Fitting a nanobody to a WYL domain

A surface that mixes oily and charged side chains poses a chemical problem: a binder gains by burying the oily groups, but pays for any charge it strips of water and leaves without a partner. The target here, a WYL domain-containing protein from the Parcubacteria group, offered such a surface to a nanobody. All structures and binding changes were calculated by a model judging predicted interfaces, and none was measured.

Target sequence: MSKCKYKNMNYTTLETIKKAGRSRIILRIIYTEKDGVNEGWRHIEPYSLSGDGNNYALFAWDIEKGGIRRFTLSRIDDVELTAKTFIPRYPVEIL

Starting nanobody: QVQLQESGGGLVQPGGSLRLSCAASGSTSGIHFMGWYRQAPGKQREQVATISNSGRPLYADSVKGRFTISRDNAKNTVYLQMNSLKPEDTAVYYCNAIDFSGDSPGRDSWGQGTQVTVSS

The predicted pose of the binder on its target:
């Protein structure tokens, strides 16, 4: 890295999820399933993080599929805040 | 599989109180959320209160300040304390639990329901 003057705006996946939970923001994610399938960007409402060390799981409502599910954090390839908020269906525990 | 049994419903005058209980049995270790929903005749089922396994609650706006959800993890039981009851609270109240196993979507379990009637 030859140019170190720019501020690194490198939010971690965890920090982005925390911001979304605190502000009730819909996330979009790219997720690779255990079998390698990737369906592109999809939108989620984040509710809870569980786990320790490198074994975090994200419990979130999958908007396209219409259900709450467990996402393995290490298989989230990308995450972005959207401009949309959500009305919680479950307690939001992401602080 | 999770099985849910509600109790505590009944007939009460406006301004009165009831306490609903819901005991979970079976494979309860995967339960993450428990809660209460209600359905009045001719209306859609609506959320009343939900509580996470860490004890954080969520309430519908219509019941905030009057209803309190709590859980006793040792008994696998969730409670709904309903105070200052109004005729519009009349409904069948259903206990719900959501459990997770691995890479599956969350699994809903529902009780059979308990009638709450608030009659002036």

Residues are numbered sequentially along each chain, without an antibody numbering scheme. The site spanned the target's strand residues F59 and G66 to R70, and a loop from P88 to E93. Every change was made in the binder, on the running best.

Trial 1 combined F33S in CDR1 with G102Q in CDR3. F33 had rested against the target's I68, Y90 and P91, while G102 grazed its R70. The result was likely a far poorer binder than the running best, still the starting design. The model could not place it reliably, so no new contacts could be read. Trading a large ring for a small polar group may have left that oily patch uncovered.

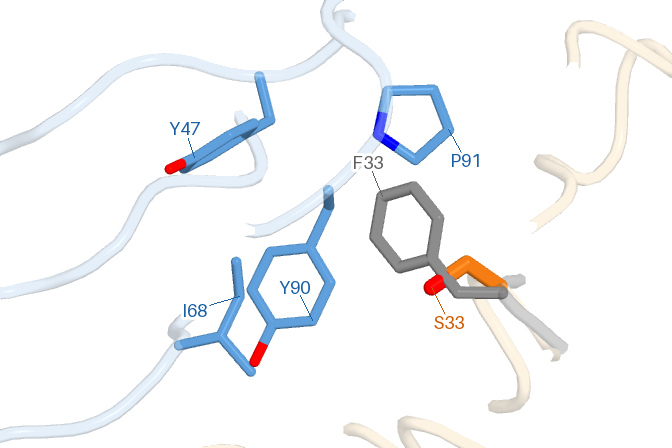
F33S beside the target's Y47, I68, Y90 and P91, with the old side chain gray, the new one orange and target residues blue. Only one of the repeated predictions is pictured each time, with dashes for its possible hydrogen bonds; some don't hold up in repeat predictions, and the text doesn't count them.

Trial 2 made F33M, F100Q and G106M. Besides F33 on its patch, these replaced CDR3's F100, which lay against the target's F59, I68 and R69, and G106, which shared a backbone hydrogen bond with its I68. Together they likely made the binder far looser. Again no dependable pose emerged. Losing both rings was a plausible cause, but the changes could not be separated.

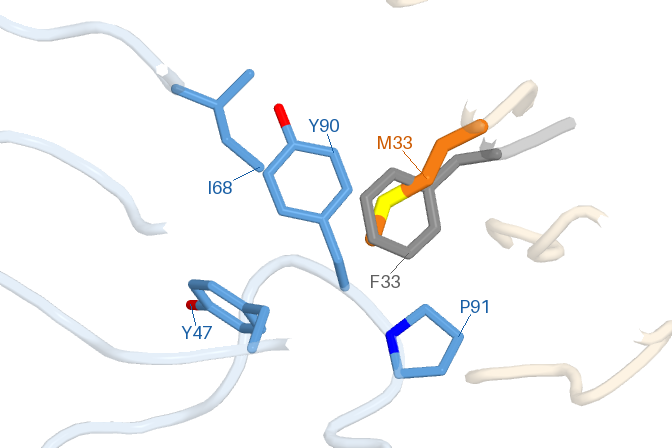
F33M near the target's Y47, I68, Y90 and P91.

Trial 3 tested S54K in CDR2, where serine had hydrogen-bonded to the target's E93. The change probably made no real difference to binding and was not kept. Lysine touched E93 without forming a salt bridge. The serine's bond thus seemed replaceable, and an opposite charge nearby brought no automatic reward.

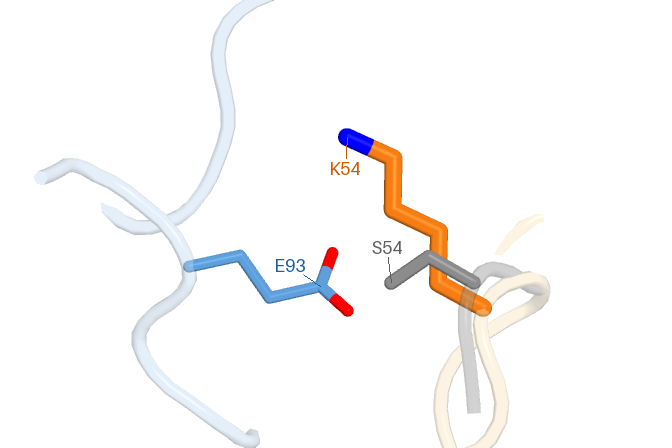
S54K beside the target's E93.

Trial 4 made S52I, replacing another CDR2 serine that touched and hydrogen-bonded to the target's E93. With this change the target was predicted to be held more tightly, and the design became the running best. Isoleucine gave up the hydrogen bond but contacted P91 as well as E93. The binder's R56 gained a salt bridge to E93, and its F33 exchanged the target's P91 for F59. Covering the proline's nonpolar ring while arginine satisfied the carboxylate may explain the gain.

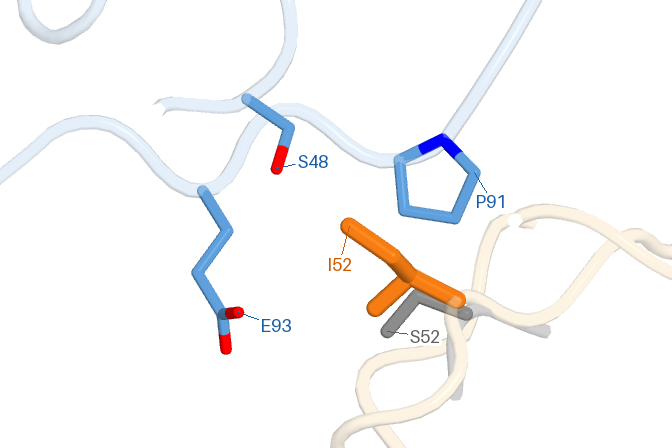
S52I with the target's S48, P91 and E93.

Trial 5 tried F33I, at a ring now touching the target's F59, I68 and Y90. This was likely a poorer binder than the running best and was dropped. Isoleucine reached only Y90, and the binder's R56 lost the target's P91. Being hydrophobic was apparently not enough here, since the shorter, branched side chain could not span the patch.

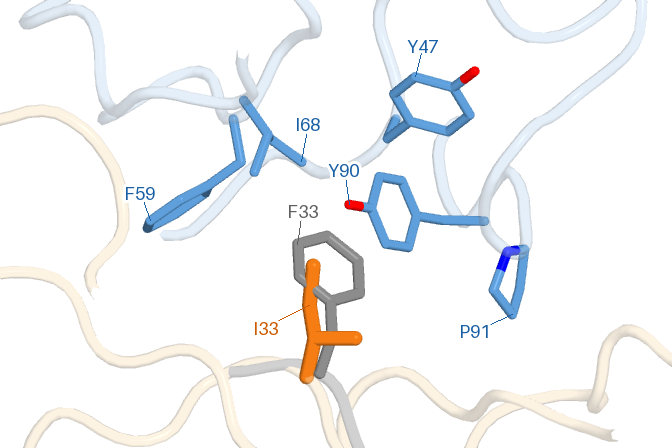
F33I among the target's Y47, F59, I68, Y90 and P91.

Trial 6 paired F33I with D103S. In the running best, F33 covered the same patch, while CDR3's D103 hydrogen-bonded to the target's Y31, T72 and R69 and formed a salt bridge with its R75. The pair likely made the binder much looser. I33 again reached only Y90, and S103 merely brushed R70, although the binder's S104 gained hydrogen bonds to that residue. The drop exceeded that of F33I alone, suggesting that the aspartate's charge and polar network mattered.

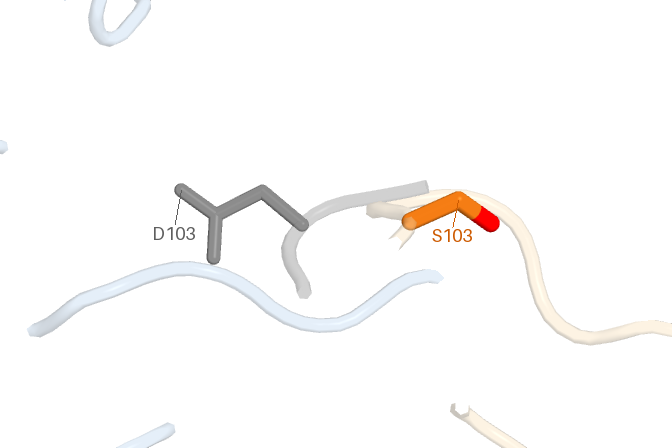
D103S, with the old binder overlaid on the new pose and no target residue near enough to draw.

Trial 7 combined R56Y in CDR2 with P105V in CDR3. R56 had lain against the target's P91 and formed the salt bridge with E93, while P105 skimmed its I68 and R69. The changes probably left binding about the same, and neither was kept. Tyrosine touched P91, V92 and E93, valine remained marginal, and the binder's S104 gained a backbone hydrogen bond to the target's R70. These additions may have offset the lost salt bridge.

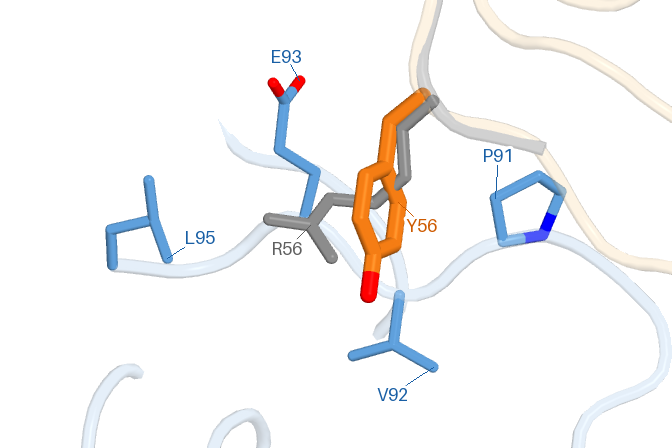
R56Y along the target's P91, V92, E93 and L95.

Trial 8 made F33Y and P105M, replacing the ring on the target's F59, I68 and Y90 and the proline at the fringe of its I68 and R69. The model expected a tighter hold on the target, and both changes entered the running best. Y33 covered I68, Y90 and P91, methionine settled against G67 and R69, and the binder's S104 bonded to the backbone of the target's R70. Tyrosine preserved a broad aromatic face and methionine offered more reach than proline, so either could have helped.

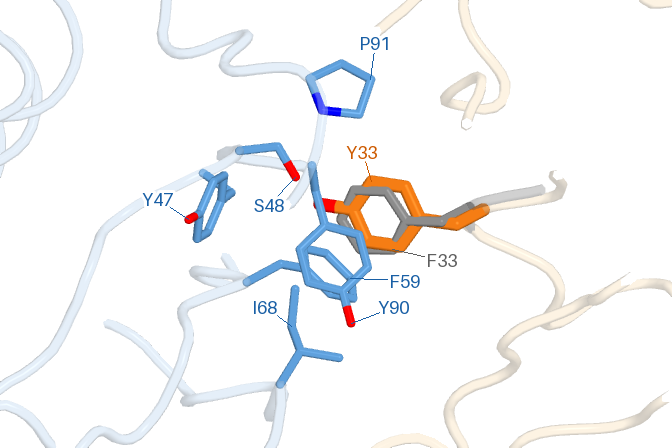
F33Y among the target's Y47, S48, F59, I68, Y90 and P91.

Trial 9 made Y33F and S54G. Y33 had covered the target's I68, Y90 and P91, and S54 had hydrogen-bonded to its E93. The design was likely a poorer binder than the running best. Phenylalanine again traded P91 for F59, and glycine made no lasting contact. Since S54K had removed the same hydrogen bond harmlessly, the result hinted at a preference for tyrosine at 33, though glycine could also have loosened CDR2.

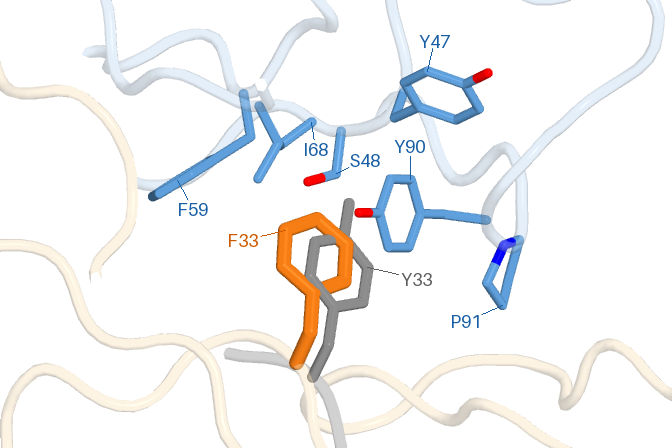
Y33F among the target's Y47, S48, F59, I68, Y90 and P91.

Trial 10 brought together I52T, F100L and D108H. I52 had touched the target's P91 and E93, F100 had met its F59, I68, R69 and R70, and CDR3's D108 had no stable partner. The set likely made the binder tighter and was carried forward. Threonine kept both contacts and added a hydrogen bond to E93, as did the binder's H32. Leucine retained all but R70, and H108 grazed Y90. Threonine's methyl and hydroxyl plausibly suited a proline beside a glutamate, but no single change could be credited.

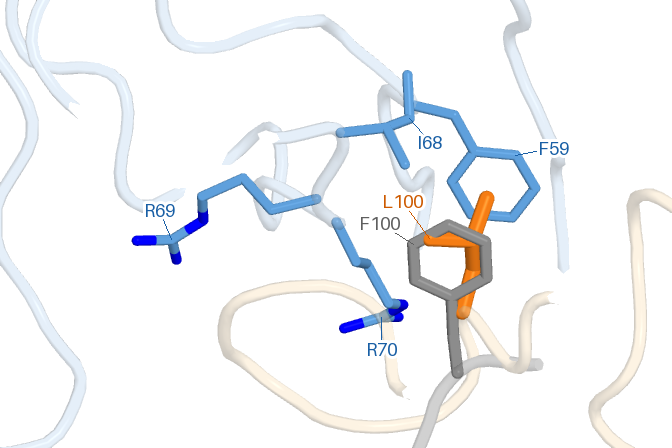
F100L against the target's F59, I68, R69 and R70.

Trial 11 made Y33V, I98M and M105Y. Y33 and CDR3's I98 had shared the target's I68 and Y90, with Y33 also on P91, and M105 now lay along its K65, G67 and R69. The changes probably impaired binding severely. M98 kept its predecessor's contacts and Y105 even added a hydrogen bond to the target's D62, but V33 reached only Y90. The resemblance to F33I made the missing ring the leading suspect.

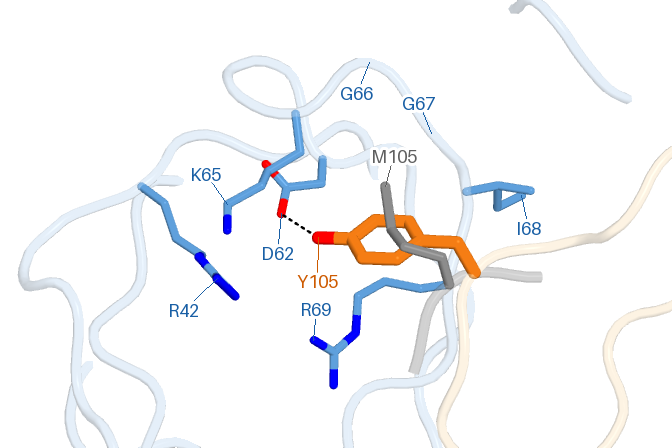
M105Y near the target's D62, K65, G67 and R69.

Trial 12 combined T50D with G106P. CDR2's T50 had touched the target's P91, and G106 made the backbone hydrogen bond with its I68. Had these been adopted, the target would likely have been held far more weakly. D50 met Y90 instead, P106 lost the hydrogen bond, and the binder's M105 came away from its partners. Proline has no backbone NH to donate, and aspartate is costly to bury on an oily surface, so either could have been responsible.

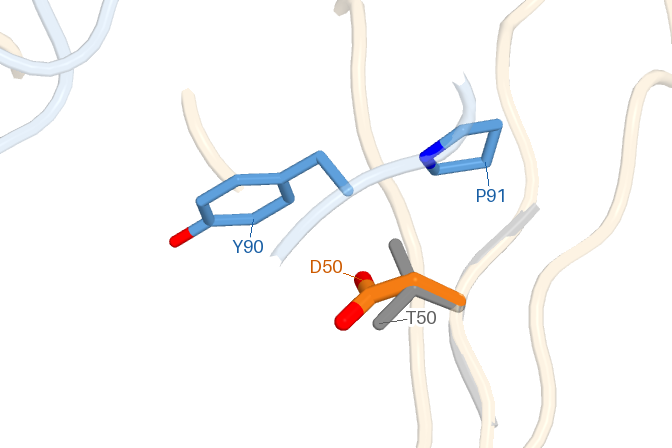
T50D beside the target's Y90 and P91.

Trial 13 made L58F, L100Q and G102R. CDR2's L58 had rested on the target's Y90 and P91, L100 on its F59, I68 and R69, and G102 had grazed R70. This was likely a much poorer binder than the running best. F58 added P88 and R89, while Q100 and R102 touched the same residues as before, so the contacts did not explain the drop. A polar amide on an oily patch, or a positive charge near the target's arginines, may have been costly.

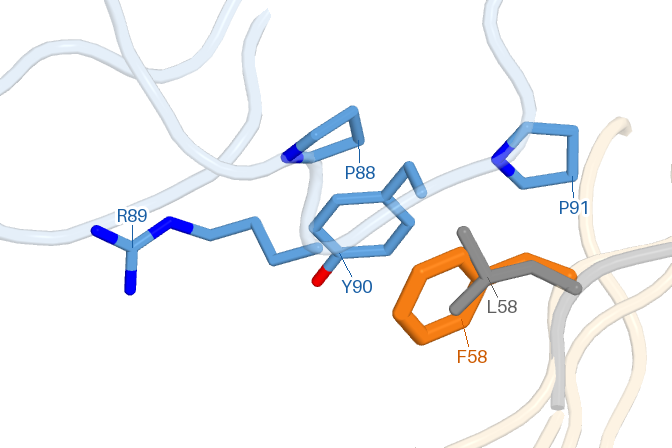
L58F along the target's P88, R89, Y90 and P91.

Trial 14 paired Y33A with D103K. Y33 had spanned the target's I68, Y90 and P91, and D103 had engaged its T72 and R75. The pair likely made the binder far looser. Neither new residue kept a steady contact. Alanine was presumably too small for the patch, and lysine put a positive charge where arginine had paired with a negative one.

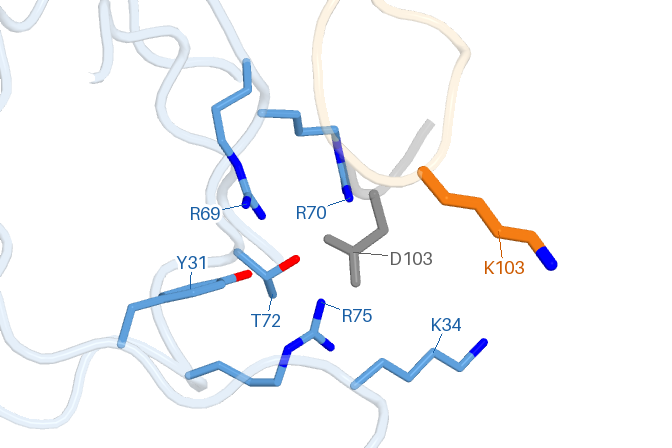
D103K near the target's R69, R70, T72 and R75.

Trial 15 made T52R, L58M and G102D. T52 had touched the target's P91 and hydrogen-bonded to its E93, L58 had covered Y90 and P91, and G102 had skirted R70. Together they probably impaired binding greatly. R52 formed a salt bridge with E93 but left P91, and the binder's H32 and S54 lost their bonds to E93. M58 extended to P88 and R89, while D102 stayed peripheral. Arginine may have disrupted the polar network, although every replacement of G102 had also come in a much poorer design.

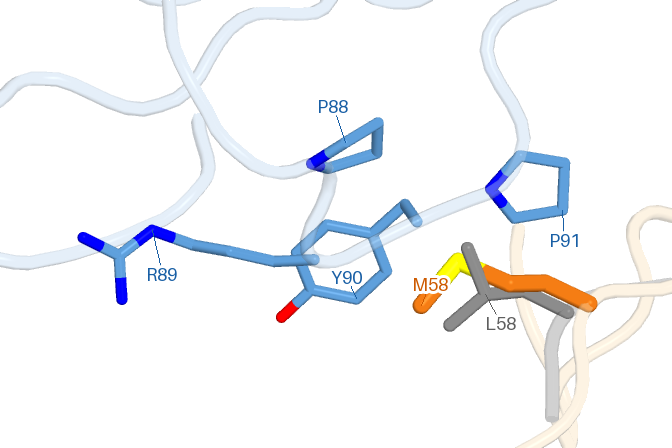
L58M along the target's P88, R89, Y90 and P91.

Trial 16 combined I98L and G106N. I98 had touched the target's I68 and Y90, and G106 had bonded to the backbone of I68. With these changes the target was expected to be held more weakly. Those contacts survived, and N106 added hydrogen bonds to the backbone of G66 and I68, though the binder's D103 lost its bond to the target's T72. The contacts gave no clear explanation, but a subtle shift in CDR3 was possible.

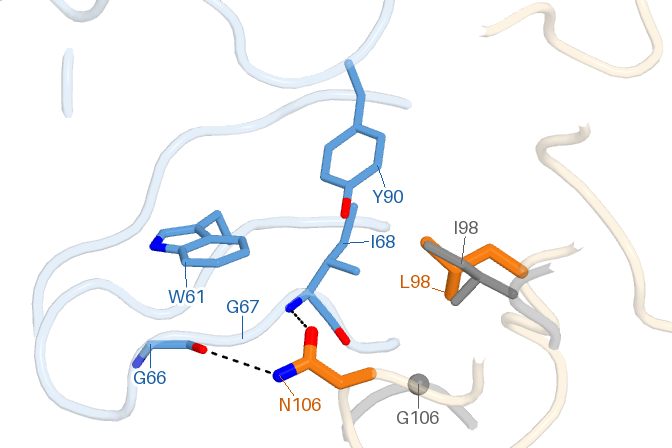
G106N and I98L with the target's W61, G66, G67, I68 and Y90.

The best design overall came from trial 10. It carried F33Y, S52T, F100L, P105M and D108H, had a confidently modelled interface, and was predicted to bind far better than the start.

Final nanobody: QVQLQESGGGLVQPGGSLRLSCAASGSTSGIHYMGWYRQAPGKQREQVATITNSGRPLYADSVKGRFTISRDNAKNTVYLQMNSLKPEDTAVYYCNAIDLSGDSMGRHSWGQGTQVTVSS

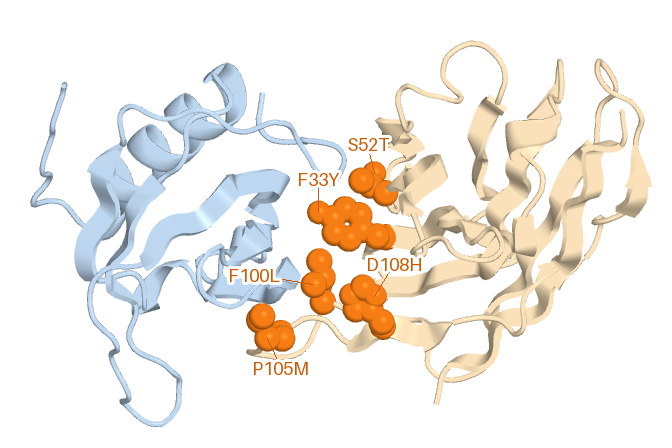
The final complex, with the target pale blue, the binder pale orange and side chains that differ from the start as orange spheres.

The predictions favored an aromatic ring at binder position 33, perhaps best tyrosine, over the target's I68, Y90 and P91, and aspartate at 103 facing its T72 and R75. At 52 they favored a compact, branched side chain against the target's P91 and E93. The best design surrounded these with nonpolar side chains at 58, 98, 100 and 105, and kept G106 bonded to the target's I68 backbone, although those choices were never tested singly. Positions 54 and 56 appeared more tolerant.

The clearest things to avoid were losing the ring at 33 and removing the negative charge at 103. Glutamine at 100, aspartate at 50, arginine at 52, proline at 106 and any side chain at 102 were suspect, but appeared only alongside other changes. Extra contacts alone did not ensure better predicted binding, which seemed to depend on keeping the oily patch covered and the nearby charges paired.